Engineer: The target is an NlpC/P60 domain-containing protein from Maritalea: MTTSESVIACAKSWLGTPYLHQAAAKDIGCDCLGLILGVGRELGVALPRTVPAYSANWRDPHSGGELERMADRYLIRQAPGKAHPGDILLFRMRRDLPAKHCAILIAPTQMIHAQEGVGTIQLTFDTPWQRRLVARYNFPN

The starting antibody Fv, numbered sequentially along each chain, is: VH: QVQLVETGGGLVQPGGSLRLSCEASEIDISDYSMTWVRQAPGKGLEWVSLILRYGIIVLSDSLKGRFTVSRDNSKNTMNLEMNSLRAGDTAVYYCARSPVSQLGALDVWGQGTTVTVSS VL: AIQLTQSPSSLSASVGDRVTITCQATHDTFGNLNWYQQKPGKAPKLLIYDRSQLQTGVPSRFSGSGFGTTFTFTISSLQPEDIATYFCHQLYNYRGIFGPGTKVEIK

Analyst: All structures and binding changes here are computed predictions, not laboratory observations.

Engineer: The first step is VL p.Tyr94Met. The tyrosine lies against target Gly117 and Val118 and hydrogen-bonds to the backbones of Tyr19 and Gly117. Is the variant a weaker or stronger partner?

Analyst: Weaker, the prediction suggests, so the starting design remains our reference. Only the backbone bond to target Gly117 survives. Methionine has no hydroxyl for Tyr19, which probably matters.

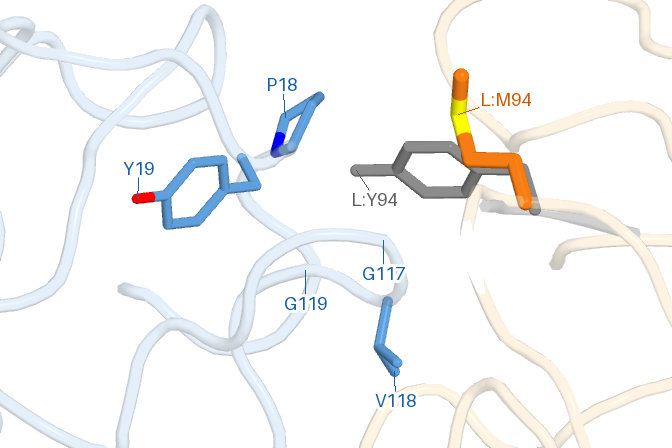
VL p.Tyr94Met near target Tyr19, Gly117 and Val118, with the old side chain gray, the new orange and target residues blue. Dashes in these pictures mark polar contacts in a single prediction; the description keeps to bonds found in a majority of the models.

Engineer: Next is VH p.Gln102Asn/VL p.Phe30Met. The glutamine hydrogen-bonds to the target's Gln122 backbone; the phenylalanine touches target Met93, Gln115 and Trp129. Is this a poorer binder than the reference?

Analyst: No, it is predicted to be better and becomes the reference. VL Met30 nestles among target Met93, His101 and Trp129, while VH Asn102 only grazes target Ile121. VH Arg53 loses its salt bridge to target Asp27, and VH Leu103 its packing against target Val118. Flexible methionine may fit its patch better, but neither mutation is tested alone.

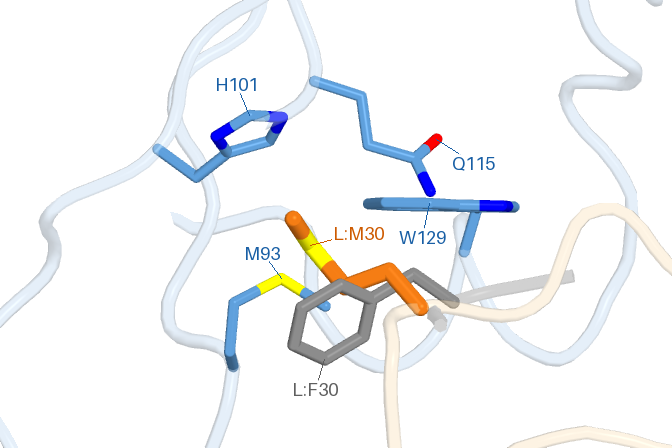
VL p.Phe30Met among target Met93, His101, Gln115 and Trp129.

Engineer: VH p.Ser33Ala/VL p.Gly31Ser changes two residues without lasting target contact. Does it reduce binding?

Analyst: No, predicted binding holds. Neither replacement engages the target either, which likely explains it. The reference stays.

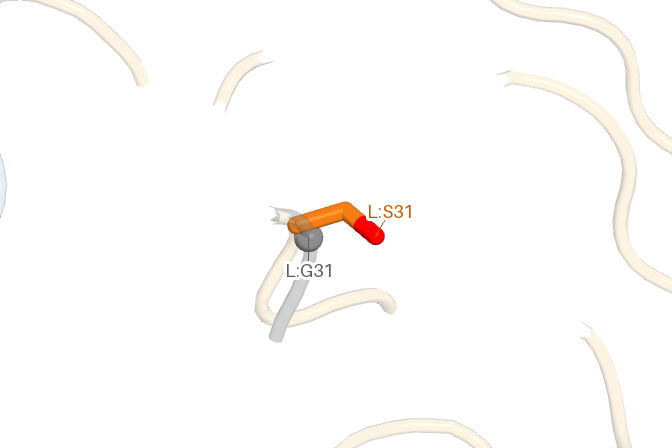
VL p.Gly31Ser, with no target residue near enough to draw.

Engineer: Suppose VL p.Asn32Ser/p.Asp50Glu were present. The asparagine has no stable contact; the aspartate touches target Leu123 and hydrogen-bonds to Thr124's backbone and side chain. Would this become a poorer binder?

Analyst: Yes, a far poorer one, by prediction. VL Glu50 still meets target Leu123 but loses the Thr124 bonds, and VL Ser32 brushes target Gln115 and Val118. VH Leu52 and Leu103 gain packing against target Pro18 and Val118, respectively. Glutamate may be too long for those bonds, though serine could share the blame.

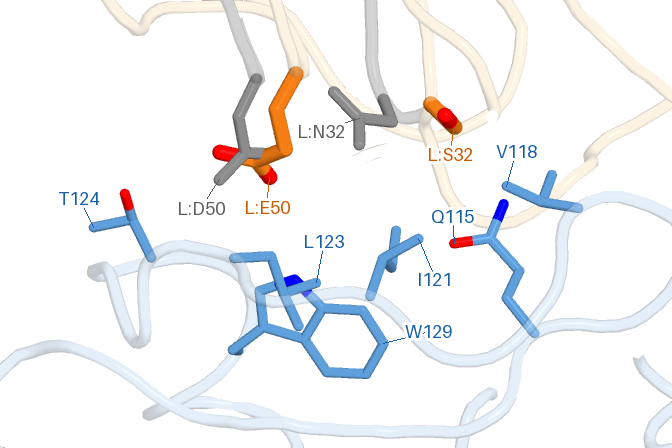
VL p.Asn32Ser/p.Asp50Glu near target Gln115, Val118, Leu123 and Thr124.

Engineer: VL p.Asn32Val replaces that same unengaged asparagine alone. Is it a weaker or stronger partner?

Analyst: Apparently neither, as modelled, so it isn't kept. Valine only skims target Gln115 and Ile121, probably burying too little surface to matter.

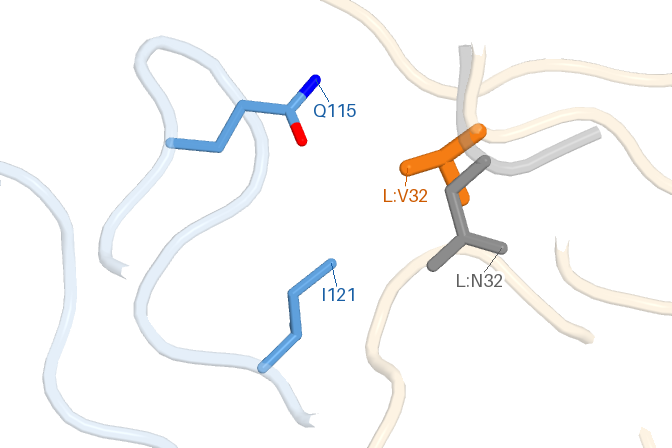
VL p.Asn32Val beside target Gln115 and Ile121.

Engineer: VH p.Ser101Leu replaces a serine whose backbone hydrogen-bonds to that of target Gln122. Is this a poorer binder than the reference?

Analyst: Yes, it is computed to be poorer. Leucine rests against target Leu15, but VH Val100 loses its own contact there, and the backbone bond disappears. Accommodating leucine may shift the loop.

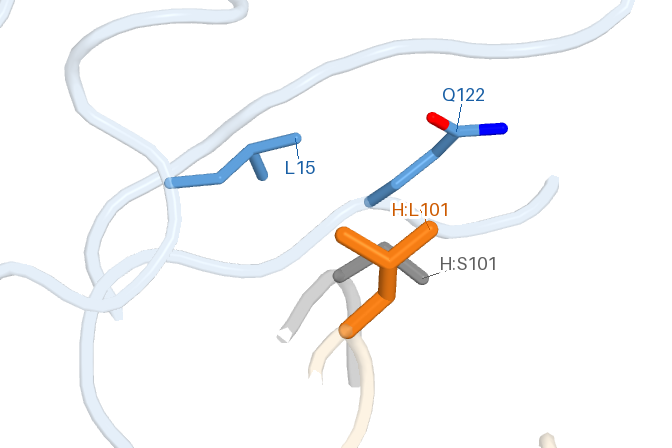
VH p.Ser101Leu beside target Leu15 and Gln122.

Engineer: VL Thr29 hydrogen-bonds through its backbone to target Gln115. Does VL p.Thr29Pro reduce binding?

Analyst: No, it increases predicted binding and joins the reference. That bond persists, and VL Arg51 gains one to the target's Thr124 backbone. Proline restricts backbone rotation and may steady the loop in its bound shape.

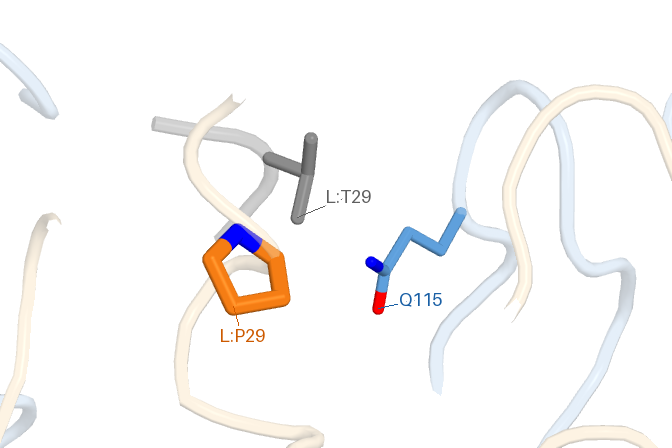
VL p.Thr29Pro beside target Gln115.

Engineer: Suppose VL p.Tyr94Ser were present. The tyrosine still bonds to target Tyr19 and Gly117 and touches Val118. Would this become a poorer binder?

Analyst: Yes, a poorer one is expected. Serine retains only the backbone bond to target Gly117. It has a hydroxyl but seems too short to reach Tyr19.

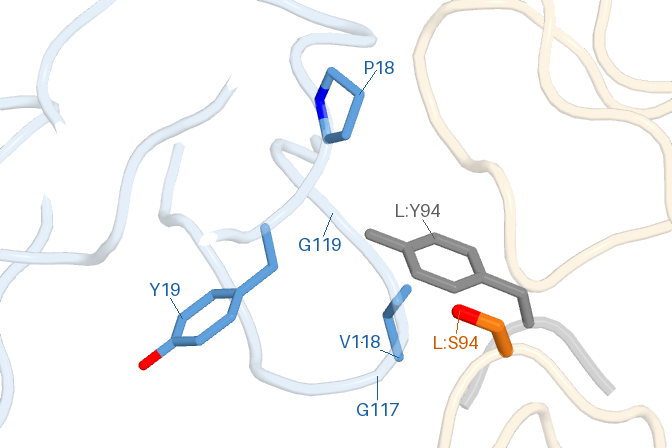
VL p.Tyr94Ser near target Tyr19, Gly117 and Val118.

Engineer: Now VH p.Ser101Asp/VL p.Asn32Phe. The serine has its backbone bond to target Gln122, and the asparagine now grazes target Gln115, Val118 and Ile121. A weaker or stronger partner?

Analyst: Far weaker, it appears from the prediction. No reliable bound arrangement emerges, so contacts cannot explain it. A charge near target Leu15 or crowding by the ring could be responsible, but both are guesses.

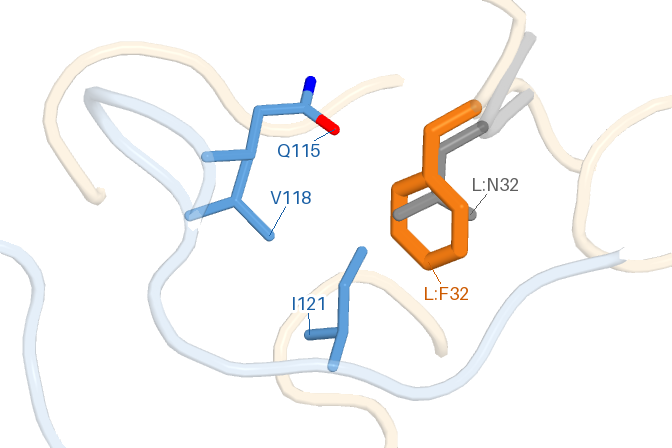
VL p.Asn32Phe with target Gln115, Val118 and Ile121.

Engineer: VL p.Asn93Tyr replaces a residue bonded backbone to backbone with target Gly117. Is it a poorer binder than the reference?

Analyst: No, it is predicted to be equivalent, and the reference stands. Tyrosine keeps that bond, lies against target Glu116 and Gly117, and hydrogen-bonds to Glu116. These additions may merely repay the cost of displacing water.

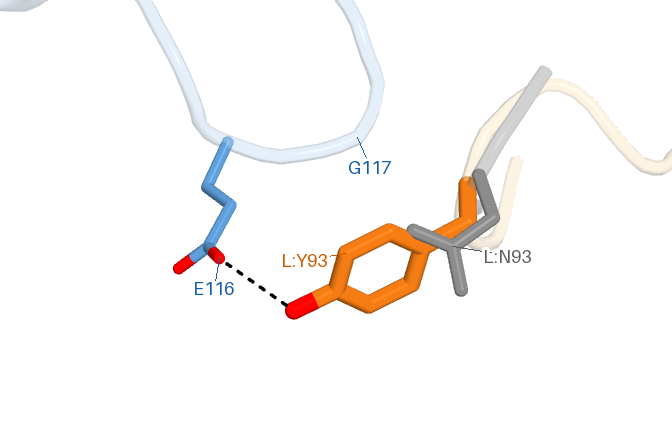
VL p.Asn93Tyr beside target Glu116 and Gly117.

Engineer: VH Leu103 now only brushes target Val118 and Ile121. Does VH p.Leu103Pro reduce binding?

Analyst: No, computed binding increases, making this the reference. Proline sits against both hydrophobic residues, while VH Ile56 gains contact with target Pro18, and VH Ser101 with target Leu15. The compact ring may seat the loop more snugly.

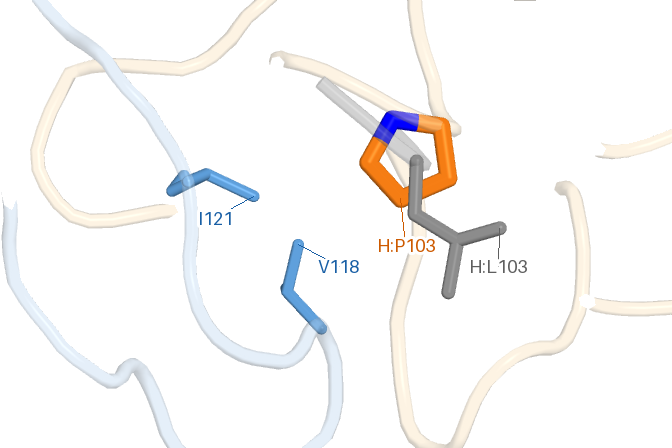
VH p.Leu103Pro beside target Val118 and Ile121.

Engineer: Suppose VH p.Ser101Ile/VL p.Asn93Gly were present. The serine touches target Leu15 and shares a backbone bond with Gln122; the asparagine shares one with target Gly117. Would this become a poorer binder?

Analyst: No, it is modelled as about equally good and isn't adopted. Both backbone bonds survive. VH Ile101 leans on target Gln122 instead of Leu15, and VL Tyr92 gains contact with target Glu116 and Gly117. However, VH Val100 leaves target Leu15, and VL Arg51 and Gln53 lose their bonds to target Thr124. Gains and losses may cancel.

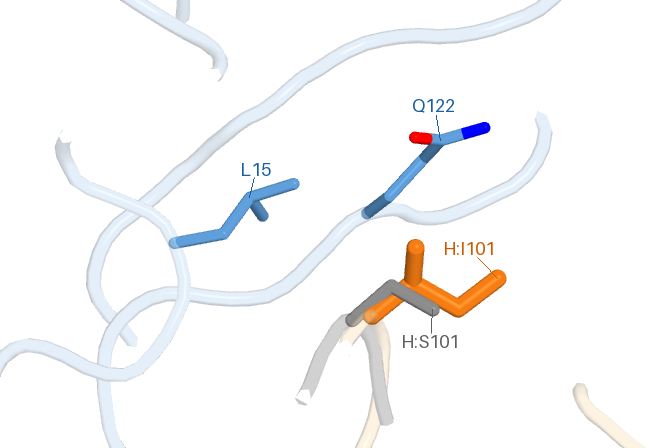
VH p.Ser101Ile beside target Leu15 and Gln122.

Engineer: VH Asp28 has no sustained target contact. Does VH p.Asp28Thr reduce binding?

Analyst: No, binding is expected to hold, probably because threonine also stays off the target. VL Phe67 gains contact with target Met93, but the reference is unchanged.

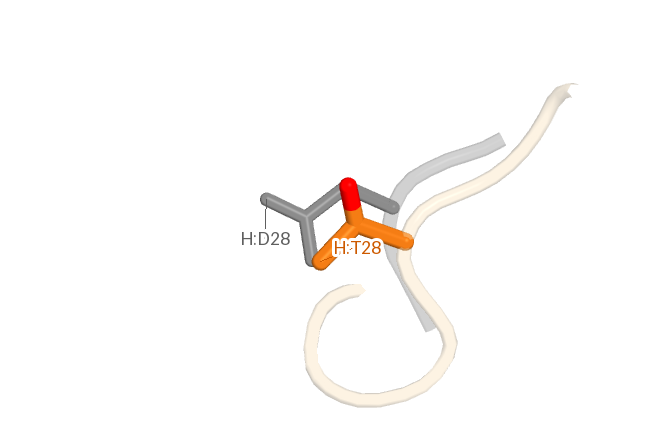
VH p.Asp28Thr, with no target residue within drawing range.

Engineer: VL p.Tyr94Phe alters the tyrosine that bonds to target Tyr19 and Gly117 and rests against Gly117 and Val118. Is it a weaker or stronger partner?

Analyst: Weaker, by prediction, although VH Tyr54 gains contact with target Pro18. Phenylalanine preserves everything except the bond to target Tyr19. Methionine and serine lose it too, suggesting that tyrosine's precisely placed hydroxyl matters.

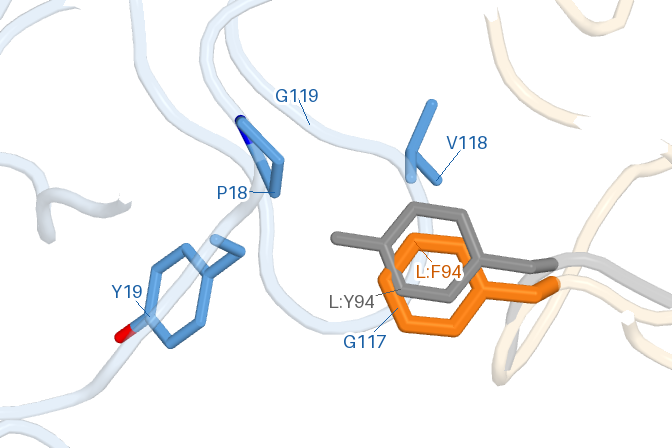
VL p.Tyr94Phe near target Tyr19, Gly117 and Val118.

Engineer: Which design is best overall?

Analyst: The one carrying VH p.Gln102Asn/p.Leu103Pro and VL p.Thr29Pro/p.Phe30Met. It has a confidently modelled interface and is predicted to bind far better than the start: VH: QVQLVETGGGLVQPGGSLRLSCEASEIDISDYSMTWVRQAPGKGLEWVSLILRYGIIVLSDSLKGRFTVSRDNSKNTMNLEMNSLRAGDTAVYYCARSPVSNPGALDVWGQGTTVTVSS VL: AIQLTQSPSSLSASVGDRVTITCQATHDPMGNLNWYQQKPGKAPKLLIYDRSQLQTGVPSRFSGSGFGTTFTFTISSLQPEDIATYFCHQLYNYRGIFGPGTKVEIK

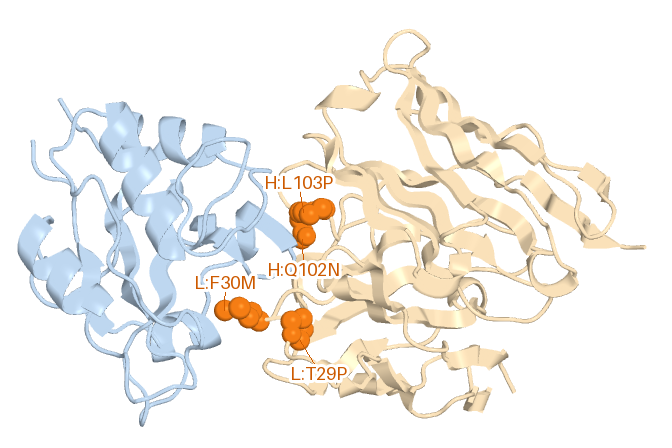
The final complex, with the target pale blue, the binder pale orange and mutated side chains as orange spheres.

Engineer: What does this target want from a binder?

Analyst: The predictions favor hydrogen bonds to its backbone: tyrosine at VL 94 for target Tyr19, probably aspartate at VL 50 for target Thr124, and a residue such as serine at VH 101 that preserves pairing with target Gln122. VL 93 pairs with target Gly117 through its backbone and tolerates varied side chains.

They also favor proline at VL 29 and VH 103, the latter against target Val118 and Ile121, and methionine at VL 30 together with asparagine at VH 102. VH Tyr54 at target Asp27, VL Arg51 at target Asp126 and VL Phe67 at target Trp129 also form the interface, though no mutation tests them.

They disfavor replacing VL Tyr94, putting leucine at VH 101, and especially the pairs VL p.Asn32Ser/p.Asp50Glu and VH p.Ser101Asp/VL p.Asn32Phe.